Scientist: A phenylalanine on a helix, with arginines nearby, marks this site on the DUF559 domain-containing protein from an unclassified Demequina.

The target sequence is: MARAARDGVESFLELRGGSILRGPVLSQCVRQHRLCVGERTFRVDAFHVPSAVAIEFDGEAFHGSSEQRRRDRERDVILASAGVQTLRFGYAEVRDDARHCRELAEATVRARMGSTVGA

The starting minibinder, 86 residues long, is: MKARELLEKILEVSVEGAKGKEFFELLKEFFRKMLEEMSDDDLDEVFDVYEKFIKVRENPKDEDDKEELKKLLKKLIELIKKFLSK

This is the structural model for those sequences.
């Protein structure tokens, strides 16, 4: 894949993701946050500390392999074992429904902060 | 670098053809500075044009797509100028 094409997708996700993370709830997120679980270190695009919600803006639909999808699932499970819930928004959702992505992320944060009931 | 200075640099680079990494790095820097200044409606308008631009750029079909890229770039710049004048 040409480097320019990958740079375009990454720049869109970075910028549009930034616009999604506005507002009274999501502006509290720490961007590019590092999380350690045991000996494993993970970097997430945004992290809401009080609710332990991680947000990922994922462009892997263009380059993703079955191996990459397996690694993503493993990562999400490891983070979940440490109490971190991962929200993964794909390119199409960010492109077409950025406001909805924000609404879902805000709802997830609120549910985790106001609820002791599991899923 | 101030947002207006970044716009001037973006215009200079775009005249030479919006080439890969340099153009996108300048544009990203501009948006990082302006994200807190623009309304959601203004951002939707700008990102709609930006997304169309990168989509055509990534999958050009023919020479007509090169002309479409120029039109989309001009429109994007016009929207940015409009928002800087507010």

How do they meet?

Colleague: Every structure and binding effect here is a model's prediction, not an experimental finding. That phenylalanine is target F12. Binder helix 4 lies against it and target L15, with helix 3 alongside. Binder D40 and D44 form salt bridges with target arginines.

Scientist: Call the best design so far the template. What happens when the starting binder takes F24Y, L35H and F47I?

Colleague: That design is predicted to bind more weakly, so the template stays. In helix 3, Y24 keeps target G8 and adds D7, while H35 loses target S19. In helix 4, F47 touches target F12, L15 and R16, but the smaller I47 misses F12. Binder D40 also loses its salt bridge to target R102, and E51 its hydrogen bond to target Y91. Poorer packing may contribute, though no mutation is isolated.

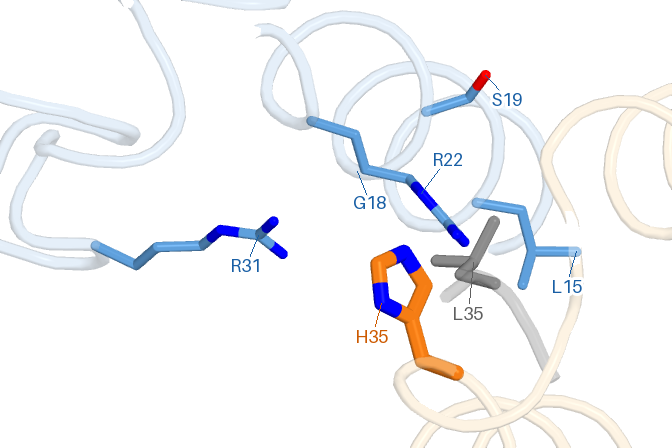
L35H beside target L15, G18, S19 and R22, with the old side chain gray, the new one orange and target residues blue. Dashes in these pictures mark polar contacts in a single prediction; the text counts only contacts that most of the models share.

Scientist: What about S39W, E51Y and E58T?

Colleague: Together they are predicted to diminish binding greatly. In the template, loop residue S39 grazes target R22. Along helix 4, E51 rests against target F12 and R95 and hydrogen-bonds to Y91, while E58 touches target A5 and bonds to the backbone of V9. The variant cannot be placed reliably, so crowding by the new rings is only a guess.

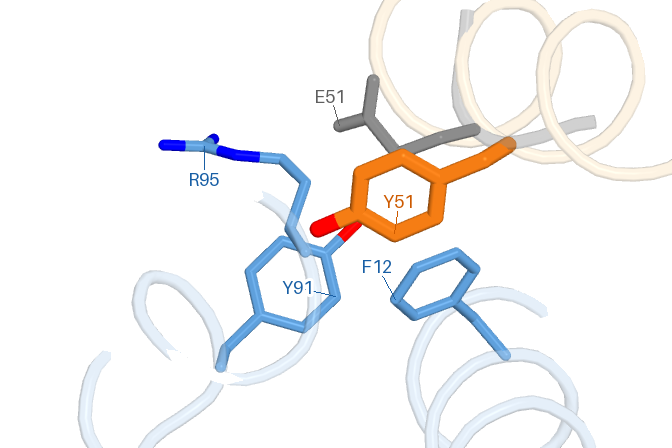
E51Y laid onto the template's pose, with target F12, Y91 and R95.

Scientist: And L26A, L35I and E58A?

Colleague: This design is superior by the score and becomes the template. Binder I35 trades target G18 for L15, keeping S19 and its backbone hydrogen bond to R22. A58 gives up the bond to target V9 and sits against A4 and A5, a small nonpolar patch that plausibly suits alanine. Position 26, in helix 3, has no lasting target contact either way, and binder F24 leaves target G8. The credit belongs to the mutations as a group.

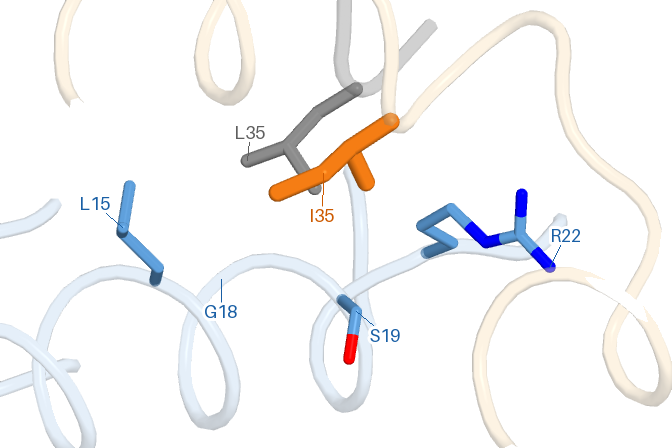
L35I with target L15, G18, S19 and R22.

Scientist: From there, how do D40Q, I54T and A58Y fare?

Colleague: They are far inferior by the score, and are dropped. All lie in helix 4, where the template's D40 pairs with target R22 and R102, I54 covers target G8 and F12, and A58 meets the alanine patch. The variant has no dependable placement. Lost charge, a more polar side chain at 54 or excess bulk at 58 could each be responsible.

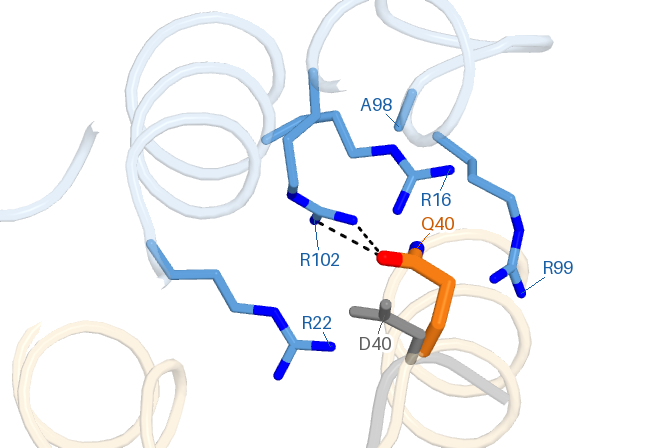
D40Q with target R16, R22, R99 and R102.

Scientist: What does F47H do alone?

Colleague: It is predicted to diminish binding sharply, so F47 stays. Histidine touches and hydrogen-bonds to target R16, but loses phenylalanine's contacts with F12 and L15. Binder I35 also leaves target L15, and K28 leaves target S11. Salt bridges appear from binder K28 to target E14 and from binder E51 to target R95. I infer that these polar gains cannot replace a nonpolar ring covering the hydrophobic patch.

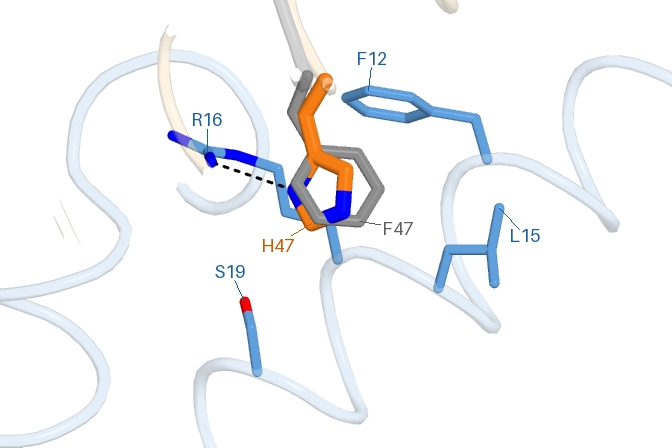
F47H with target F12, L15, R16 and S19.

Scientist: And M38F, in the loop between helices 3 and 4?

Colleague: That mutation is predicted to boost binding, and it joins the template. Both residues hydrogen-bond to target R22 through their backbone, so the contacts don't explain the gain.

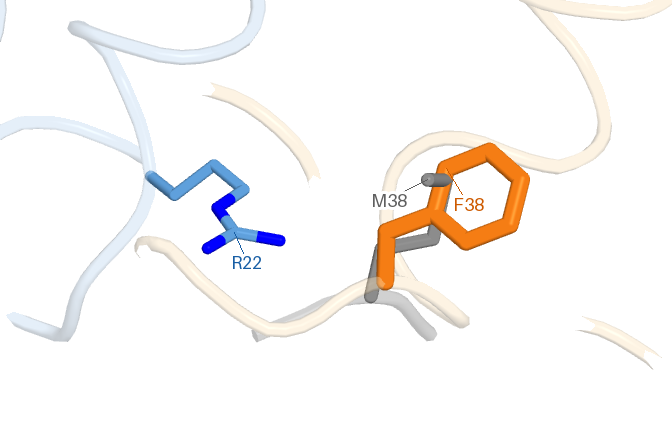
M38F beside target R22.

Scientist: What comes of F31M, in helix 3?

Colleague: The design is predicted to bind more tightly, and M31 is carried forward. Like phenylalanine, it lies against target L15. Binder K28 gains a salt bridge to target E14, E36 exchanges packing against target R22 for a backbone hydrogen bond to it, and I35 loses target S19. Perhaps the flexible, still nonpolar methionine lets the helix settle more comfortably.

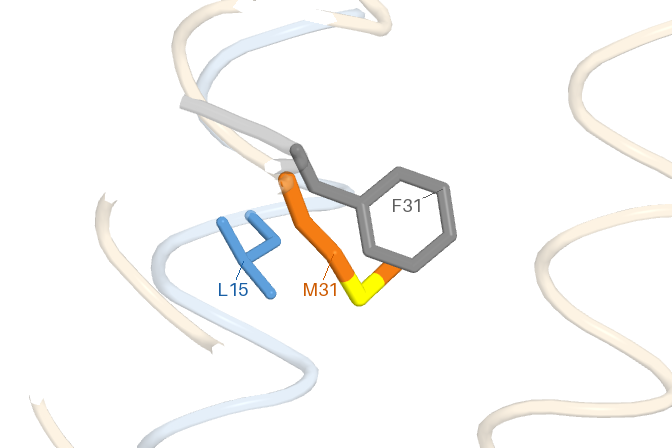
F31M beside target L15.

Scientist: Suppose I54N, K74Q and F83K come together.

Colleague: The result is inferior by the score and is set aside. Binder I54 reaches target G8 and F12, whereas polar N54 keeps only G8. Positions 74 and 83, in helix 5, make no persistent target contact before or after. Binder I35 gains contact with target L15 and S19, while E36 loses its bond to target R22. Uncovering F12 may cost something, but the other mutations could too.

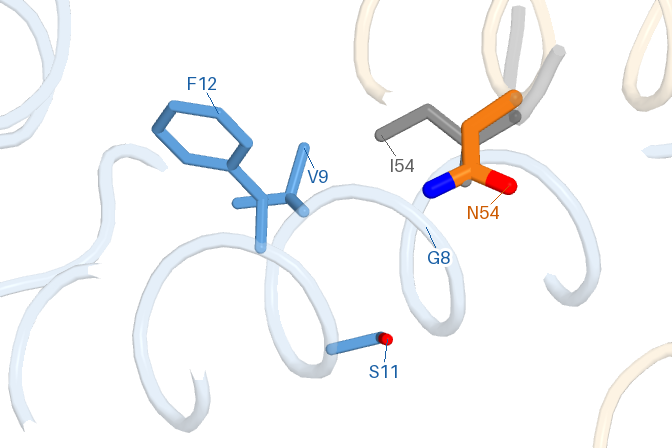
I54N with target G8, V9, S11 and F12.

Scientist: And F83K by itself?

Colleague: It is predicted to bind more weakly than the template, which keeps F83. Neither residue engages the target. The shifts at binder I35 and E36 recur, and K28 loses its bridge to target E14. Replacing a hydrophobic ring with a charge may disturb the binder's own packing. This also means the previous loss cannot be pinned on I54N.

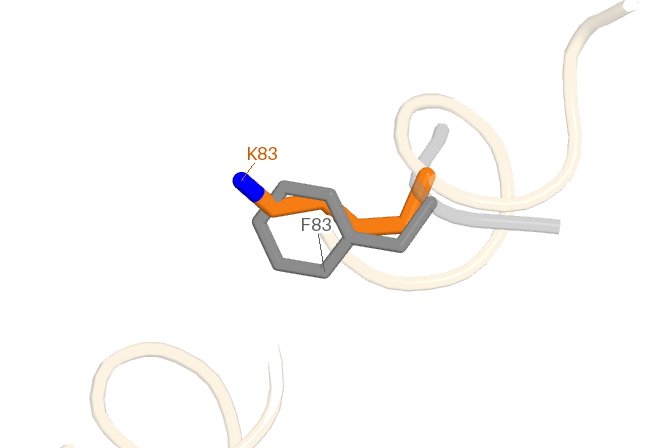
F83K, with no target residue near enough to draw.

Scientist: How about D41E, in helix 4?

Colleague: Predicted binding is essentially unchanged, and D41 stays. Aspartate forms a salt bridge with target R99, while the longer glutamate finds no stable partner. That bridge seems dispensable, possibly because binder D40 and D44 also pair with R99.

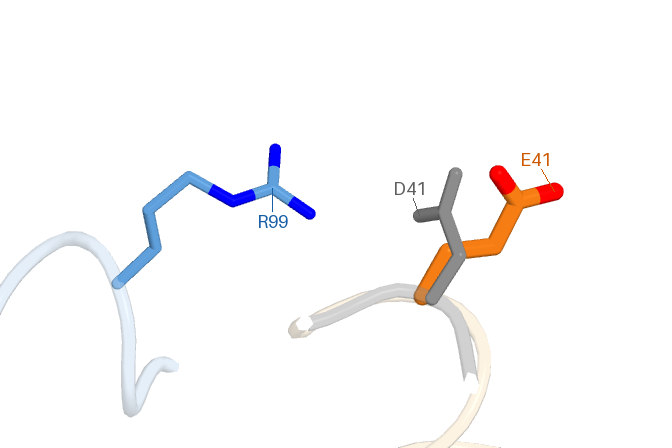
D41E beside target R99.

Scientist: Further along that helix, what does E51N do?

Colleague: It is predicted to diminish binding, so it isn't kept. Asparagine preserves the contacts with target F12 and R95 and the hydrogen bond to Y91, but being neutral, it loses the salt bridge to R95. Binder K28, I35 and E36 shift as they do with F83K. The missing charge is the likeliest local explanation.

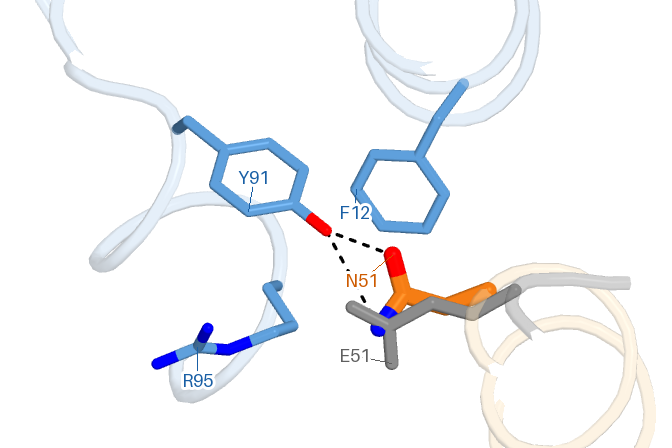
E51N with target F12, Y91 and R95.

Scientist: Back in the loop, what about F38V?

Colleague: The two designs are about level by the score, and the template stands. Valine keeps the backbone bond to target R22, which needs no ring. Those same shifts at binder K28, I35 and E36 appear here without a clear penalty, so they are weak explanations for the earlier losses.

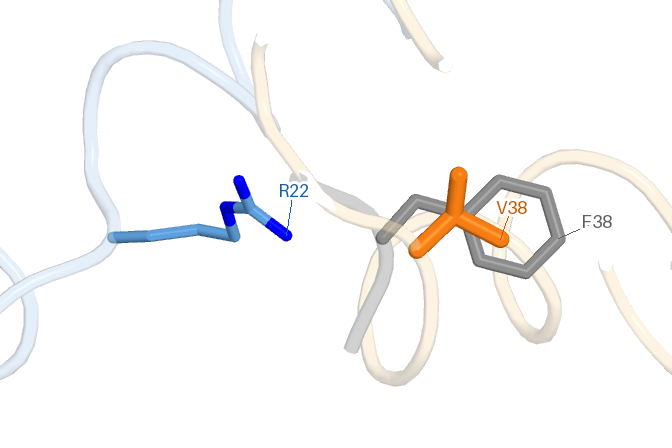
F38V beside target R22.

Scientist: What is the effect of F24M, F47E and I54A?

Colleague: This design is predicted to bind far more weakly and is discarded. In the template, F24 touches target S11, F47 covers target F12, L15 and R16, and I54 meets target G8 and F12. No trustworthy arrangement emerges for the variant. Although glutamate might seem to suit R16, the combination probably removes too much nonpolar surface.

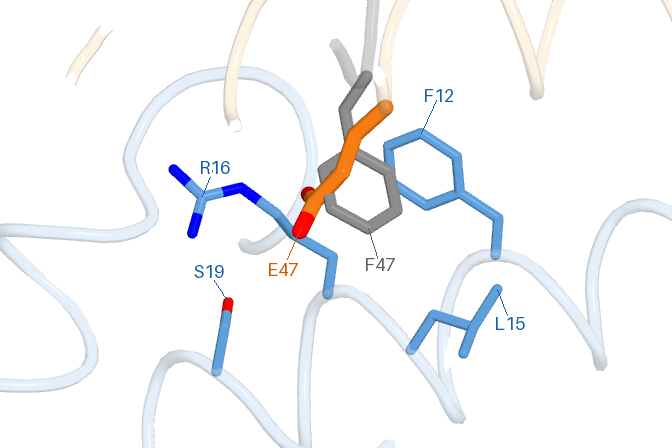
F47E laid onto the template's pose, with target F12, L15, R16 and S19.

Scientist: And F38Y?

Colleague: It makes little difference to predicted binding, so F38 remains. Tyrosine retains the backbone bond to target R22. The familiar shifts at binder K28, I35 and E36 return, and I54 loses target F12. Phenylalanine, valine and tyrosine thus fare similarly here, and the contacts leave open why methionine does less well.

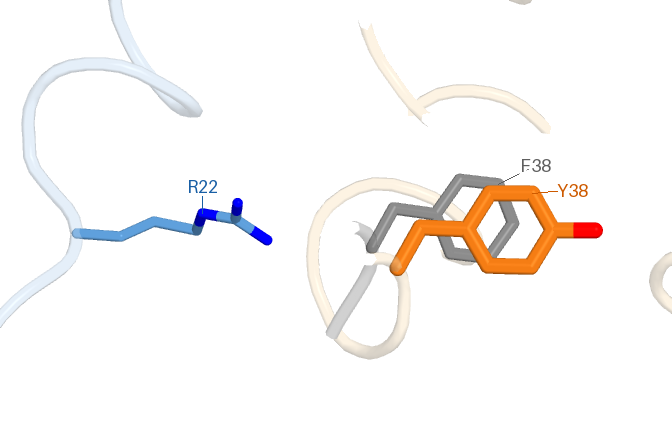
F38Y beside target R22.

Scientist: What about P60V, in the loop after helix 4?

Colleague: By the score it is roughly a tie, leaving the template as it is. Neither residue has a consistent target contact, and the loop apparently manages without proline's rigidity.

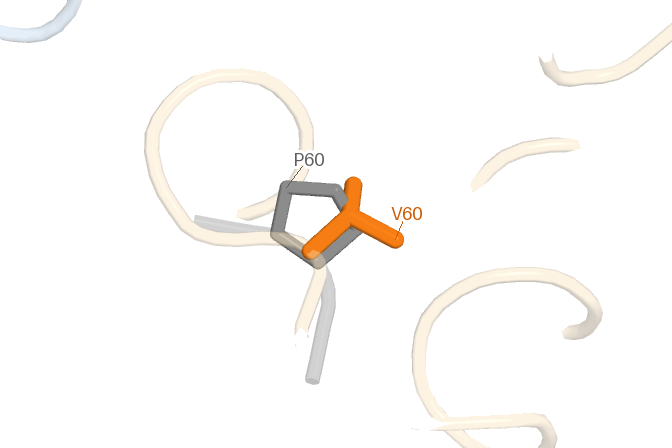
P60V, with no target residue close enough to show.

Scientist: How do E37M, D44V and F47R fare?

Colleague: They are predicted to diminish binding severely and are not adopted. In the template, loop residue E37 only brushes target R22, D44 pairs with target R16 and R99, and F47 covers the hydrophobic patch. The variant's position is too uncertain to assign contacts. Removing an acid and adding a positive charge near arginines could be unfavorable, as could losing the ring, but these effects aren't separated.

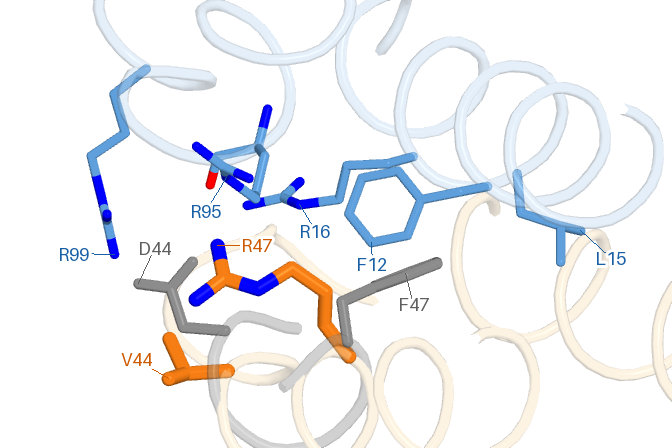
F47R and D44V laid onto the template's pose, with target F12, L15, R16, R95 and R99.

Scientist: Which design is best overall?

Colleague: The one carrying L26A, F31M, L35I, M38F and E58A. It is far superior to the start by the score, and its interface is predicted with confidence.

Its sequence is: MKARELLEKILEVSVEGAKGKEFFEALKEFMRKMIEEFSDDDLDEVFDVYEKFIKVRANPKDEDDKEELKKLLKKLIELIKKFLSK

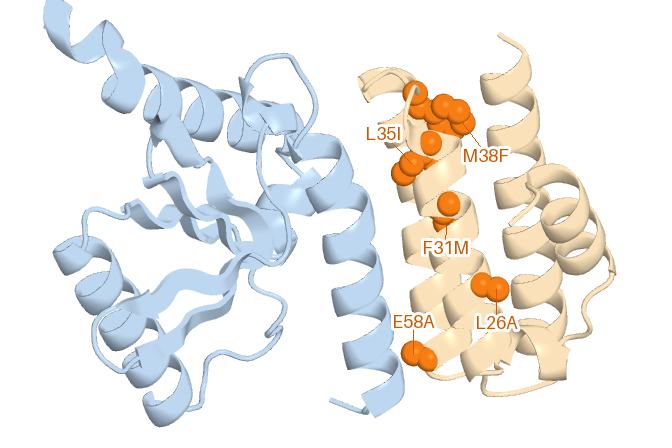
The whole final complex, with the target pale blue, the binder pale orange and side chains that differ from the start as orange spheres.

Scientist: So what does this target want from a binder?

Colleague: The predictions favor a nonpolar center bordered by acids. Binder F47 has the clearest support: it covers target F12 and L15, and every design replacing it does worse, though only histidine appears alone. Nonpolar M31 and I54 extend that cover. So does Y50, which also hydrogen-bonds to target S11 but is never varied. I35 and a small A58 belong to a favored combination.

Around that center, the predictions favor binder D40 facing target R22, R99 and R102, D44 facing R16 and R99, and E51 facing R95 and Y91. Of these acids, only E51 is supported by a single mutation. The binder's backbone at 35, 36 and 38 holds target R22, with phenylalanine, tyrosine or valine acceptable at 38.

They argue against polar or charged residues at binder position 47, against neutralizing those acids, and against lysine in place of F83, even though it lies away from the interface.